# Minibinder design against an anti-sigma factor antagonist

The target is an anti-sigma factor antagonist from Gemmatimonadota.

Target sequence: MNVETSVSGTTAVATVSGRVDSANAKDFDQALRAIIDQGVSGLVVDCSGLKYMSSAGLRVLLIAIRKTNAAGGGLALCRVPEHIREVLEVSGFVRLTKVFDTPEDAQASFSG

Starting binder: GEEEEEEEDDDDDEEEERVDKKIEKIFAWIIKTVLPLRRKGKFNKKNKKKVKKEYKALIKKHLGPEERERIRNMFPYLAQ

All structures and binding outcomes here are predictions from modelled interfaces, not measurements.

## Round 1

Problem: How does the starting binder respond to E2I/E3D/E24M/R39M?

Solution: Predicted affinity decreases sharply. In the starting binder's helix 2, E24 lies against target S55, A56 and R59, forming a hydrogen bond to the A56 backbone and a salt bridge with R59. Binder R39 pairs with target E86 and bonds to the H83 backbone, while binder E2 and E3 make no lasting contact. The variant cannot be placed reliably. Losing these polar links is a plausible cause, but no edit is isolated.

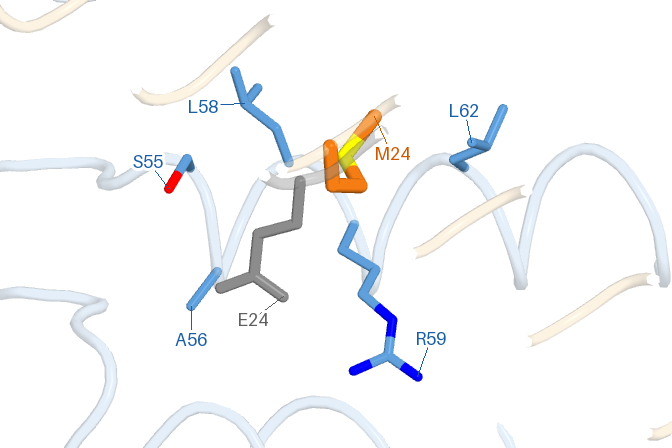
E24M with target S55, A56, L58, R59 and L62, showing the old side chain in gray, the new in orange and target residues in blue. The close-ups each come from a single predicted structure, whose polar contacts are dashed; the text counts only contacts that most of the models share.

## Round 2

Problem: What does D12L, in binder helix 1, do?

Solution: Predicted affinity is essentially unchanged, and the starting design remains the running best. Neither aspartate nor leucine engages the target steadily here, which probably explains the indifference.

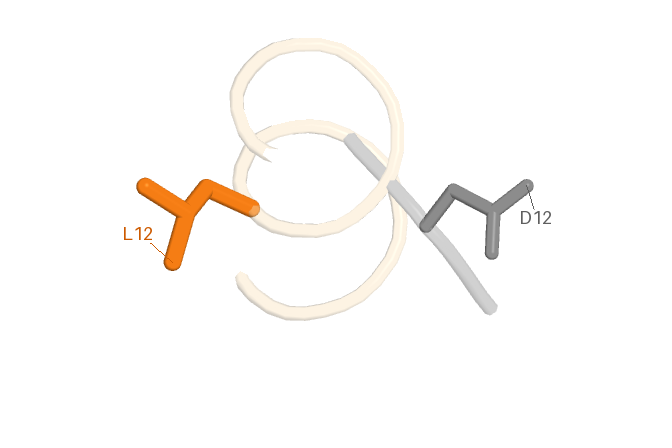
D12L, with the old binder overlaid on the new pose and no target residue near enough to draw.

## Round 3

Problem: What follows from E24F in binder helix 2?

Solution: This is expected to be a much weaker binder. Phenylalanine still meets target S55 and R59, but offers neither the salt bridge nor the hydrogen bond. Binder K21, F27 and I31 also lose contact with target R59, S55 and V87, respectively, suggesting that the bulky ring unsettles the helix's fit.

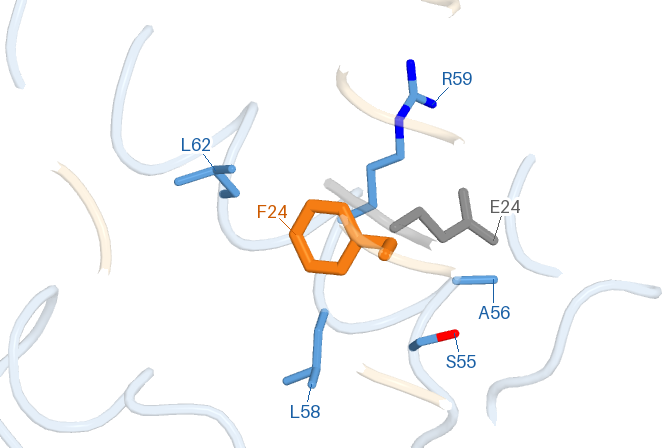
E24F beside target S55, A56, L58, R59 and L62.

## Round 4

Problem: How does E24D compare with the running best?

Solution: Predicted affinity decreases greatly. Aspartate keeps the salt bridge with target R59, but a backbone hydrogen bond with S55 replaces the bond to A56. Binder K21 and F27 lose target R59 and L62, respectively, and binder R39 loses its salt bridge with target E86. The shorter side chain may force the helix to shift, so charge alone seems insufficient.

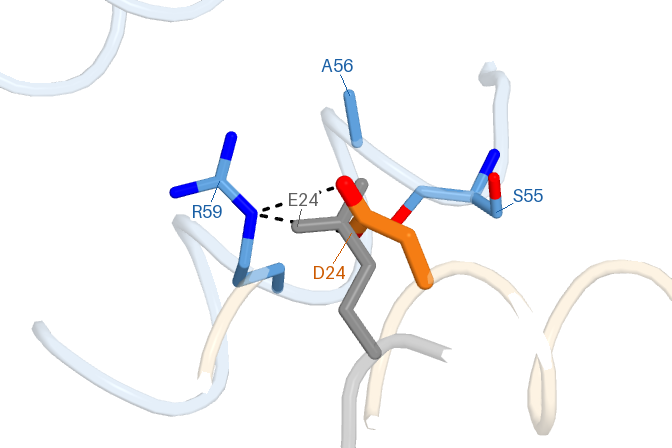
E24D beside target S55, A56 and R59.

## Round 5

Problem: What is the effect of E16I/E24Q/L35H/P76K?

Solution: The variant is expected to be a far weaker binder. Besides altering position 24, it removes the charge pairing binder E16 with target R66. It also puts polar groups where binder L35 meets target E86 and V90, and where loop residue P76 meets target R95. No dependable pose emerges, and the blame cannot be apportioned.

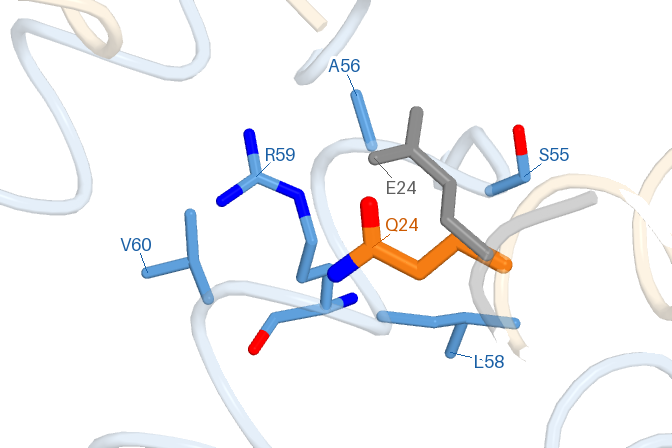
E24Q, with the variant overlaid on the earlier pose, near target S55, A56, L58, R59 and V60.

## Round 6

Problem: What happens with the charge reversal E24K?

Solution: Predicted affinity decreases. Lysine still lies along target S55, A56 and R59 but lacks glutamate's polar bonds, and binder D20 loses contact with target R59. The penalty is smaller than for aspartate or phenylalanine, suggesting that reach and flexibility matter alongside charge.

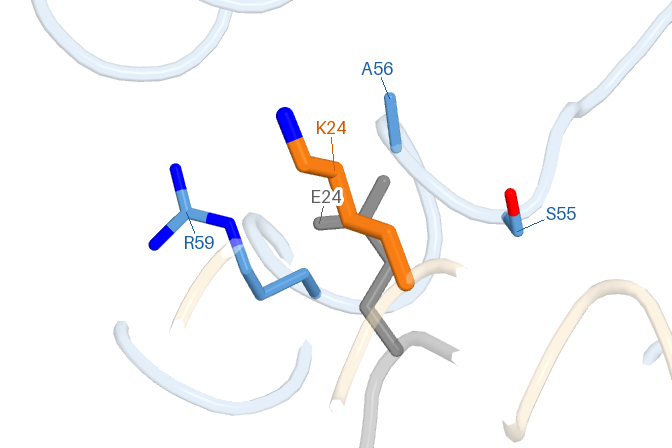
E24K with target S55, A56 and R59.

## Round 7

Problem: What does V19Y, in binder helix 2, do?

Solution: Predicted affinity increases, and V19Y is carried forward in the running best. Valine has no stable partner, whereas the longer tyrosine just reaches target R66. Aromatic rings can associate favorably with arginine, although such a light touch is an uncertain explanation.

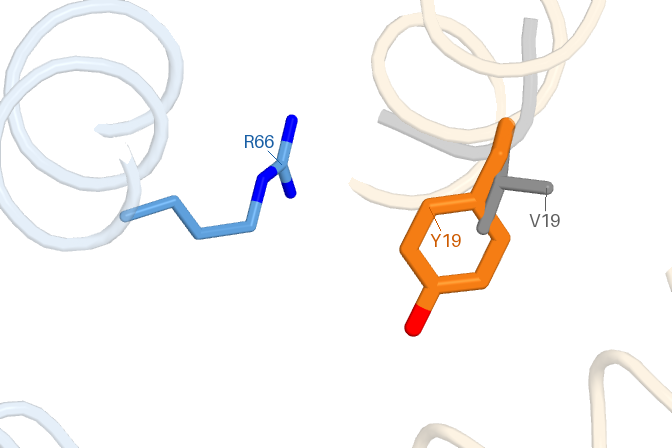
V19Y near target R66.

## Round 8

Problem: How does the running best respond to I30W in helix 2?

Solution: It is expected to become a weaker binder. Isoleucine rests against target V90, while tryptophan only grazes V90 and S91. New contacts appear elsewhere, but binder E24 and R39 lose their bonds to the target backbone, and binder F75 leaves target S91. The large ring probably fits poorly and rearranges the interface.

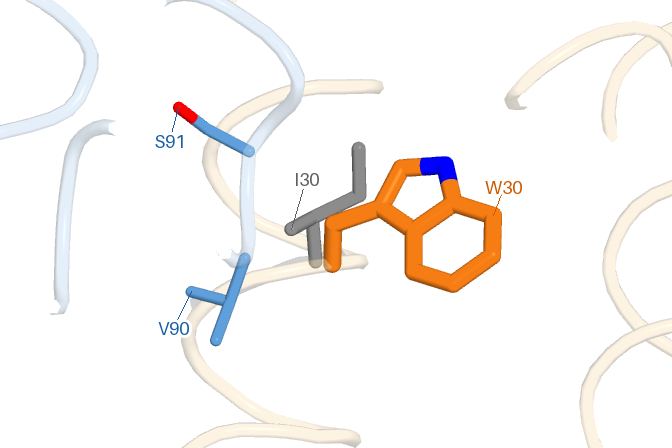
I30W beside target V90 and S91.

## Round 9

Problem: What comes of E24R?

Solution: Predicted affinity decreases. Arginine stays against target S55, A56 and R59 and hydrogen-bonds to S55, but gives up the A56 bond and the salt bridge. As with lysine, a long side chain appears to fit, while positive charge beside target R59 is probably unfavorable.

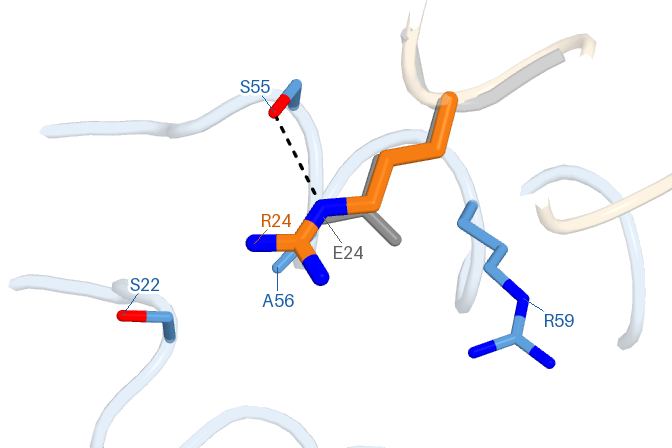
E24R with target S22, S55, A56 and R59.

## Round 10

Problem: How does R70P, in binder helix 4, fare?

Solution: This is expected to be a weaker binder. The edit removes a positive charge near target R66, which might seem helpful. However, proline finds no lasting partner, and binder E24 and R39 lose their hydrogen bonds to the target backbone. Proline lacks the amide hydrogen that helices rely on, so distortion may outweigh any relief from repulsion.

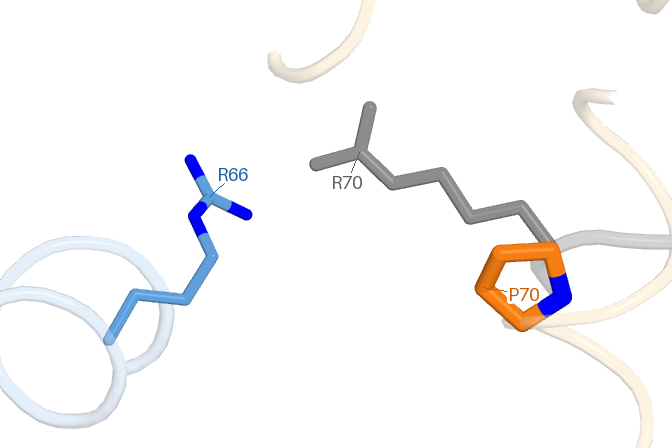
R70P near target R66.

## Round 11

Problem: What does E24Q/K32R/N73K/Y77F do to the running best?

Solution: Predicted affinity decreases. Binder Q24 hydrogen-bonds to target R59 in place of glutamate's polar links. Lacking tyrosine's hydroxyl, binder loop residue F77 loses the bond to the target V90 backbone and meets G92 instead. Binder position 73 loses a faint contact with target R95, and position 32 stays uninvolved. Binder E17 gains a salt bridge with target R59, but binder R39 loses its bond to target H83. Lost backbone bonds may contribute, though the edits cannot be separated.

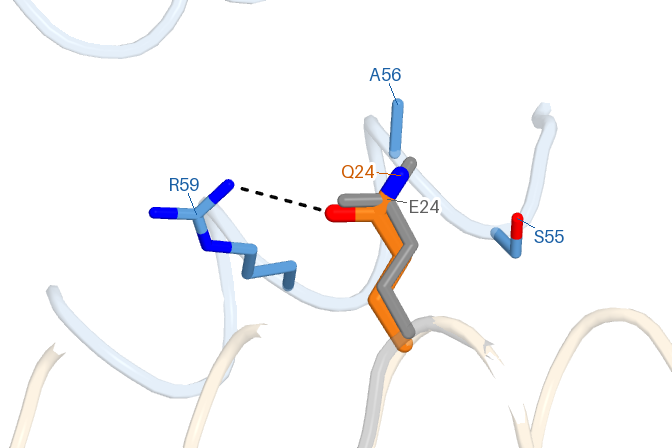
E24Q beside target S55, A56 and R59.

## Round 12

Problem: What is the result of R38E in binder helix 2?

Solution: The variant is expected to be a weaker binder. Arginine leans on target V90, which the shorter glutamate only brushes. Less coverage of this nonpolar residue is a likely cause, and nearby target E89 may also repel the new negative charge.

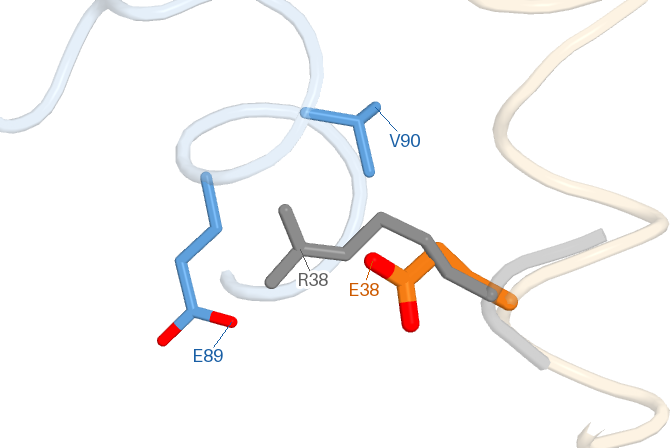
R38E with target E89 and V90.

## Round 13

Problem: How does F27M/R38Y/R39L/F75K compare with the running best?

Solution: Predicted affinity decreases steeply, and the variant's placement is uncertain. In the running best, F27 on helix 2 sits among target S55, L58, L62, S91 and F93, a largely hydrophobic patch suited to a ring. The edits remove that ring and binder R39's polar bonds, and replace binder R38 and F75, which cover target V90 and S91. Any of these could contribute.

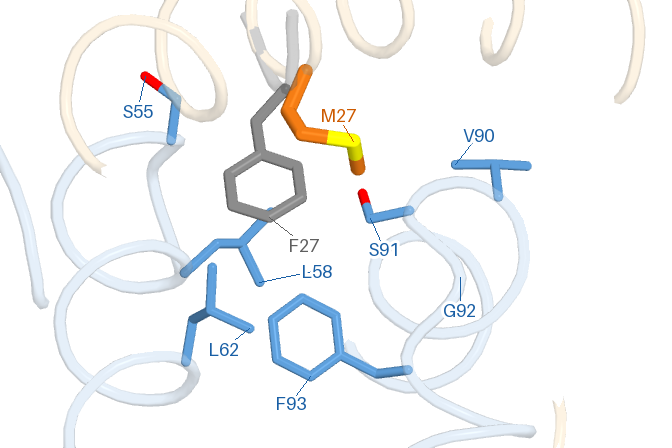
F27M, with the variant overlaid on the earlier pose, among target S55, L58, L62, V90, S91, G92 and F93.

## Round 14

Problem: What follows from F27S/A28V/F75R/Y77Q?

Solution: This is expected to be a much weaker binder. Polar residues replace the binder's aromatic F27, F75 and Y77, while valine adds bulk where binder A28 skims target S55. Lost hydrophobic burial is a reasonable guess, but there is no trustworthy pose to confirm it.

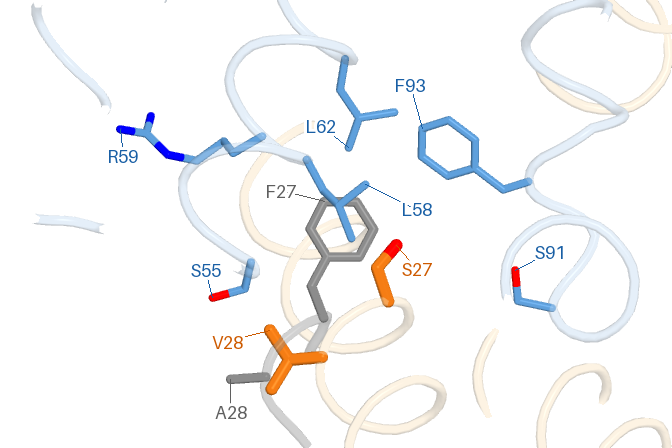
F27S/A28V with target S55, L58, R59, L62, S91 and F93.

## Round 15

Problem: What is the effect of E8I/D9G/I23M/E24Q?

Solution: Predicted affinity increases, and all four edits join the running best. On binder helix 2, M23 settles against target L62, which isoleucine only grazes. Binder Q24 stays against target S55, A56 and R59, hydrogen-bonding to R59. Binder positions 8 and 9, in helix 1, have no regular contact before or after. Methionine's longer nonpolar reach may explain the gain, but no edit is tested alone, and E24Q also appears in two variants predicted to be weaker.

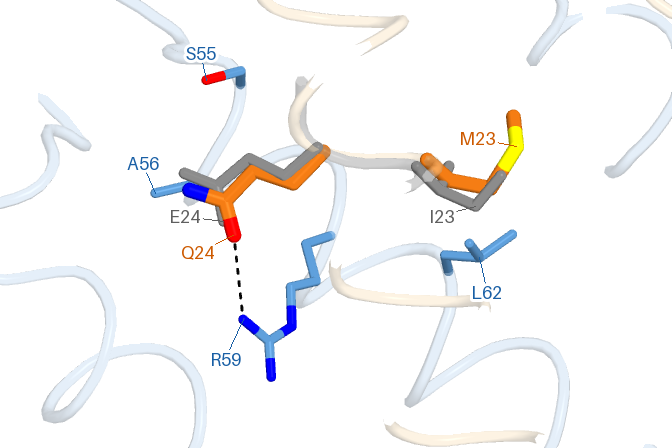
I23M/E24Q beside target S55, A56, R59 and L62.

## Round 16

Problem: How does the running best respond to K21H/F27N/R38I/Y77M?

Solution: Predicted affinity decreases sharply, so the edits are dropped. They replace binder K21 at target R59 and binder R38 and Y77 at target V90, and put a small polar amide where F27 fills the hydrophobic patch. That mismatch may matter, but with combined edits and no reliable pose, the cause remains open.

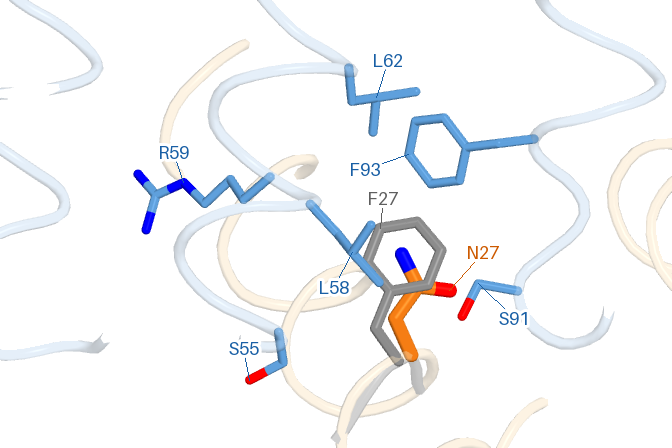
F27N, with the variant overlaid on the earlier pose, near target S55, L58, R59, L62, S91 and F93.

## The overall best

The round 15 design, carrying E8I/D9G/V19Y/I23M/E24Q, is expected to be a far stronger binder than the start, and its interface is modelled with confidence.

Final binder: GEEEEEEIGDDDDEEEERYDKKMQKIFAWIIKTVLPLRRKGKFNKKNKKKVKKEYKALIKKHLGPEERERIRNMFPYLAQ

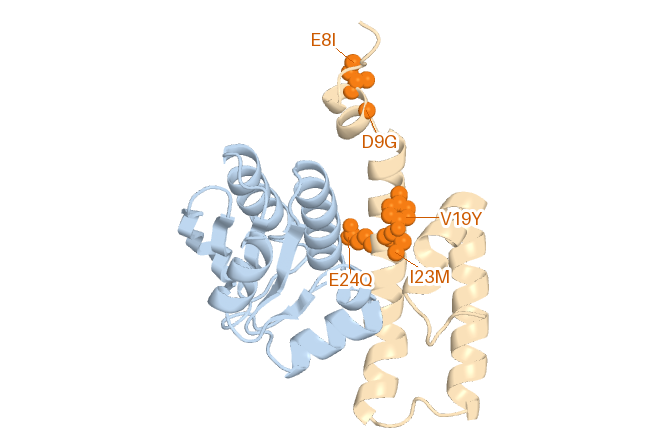
The final complex, with the target pale blue, the binder pale orange and side chains that differ from the start as orange spheres.

## What this target wants

The predictions favor an interface carried by binder helix 2, with a nonpolar center: F27 among target L58, L62 and F93, M23 against target L62, and I30, I31 and L35 around target V87 and V90. Binder M74, F75, P76 and Y77 cover the target stretch from V90 to L96, with Y77 bonding to its backbone. Support for binder M23, F27, L35 and the loop residues comes only from contacts and combined edits.

Around this center, the predictions favor glutamate or glutamine at binder position 24, long enough to fit and able to bond with target R59. They also favor tyrosine at 19 and arginine over glutamate at 38. The best design keeps acidic E16 and D20 facing target R66, and basic R39 facing target E86.

The predictions argue against a short, aromatic or positive side chain at binder position 24, tryptophan at 30, proline at 70, and stripping several interface aromatics at once.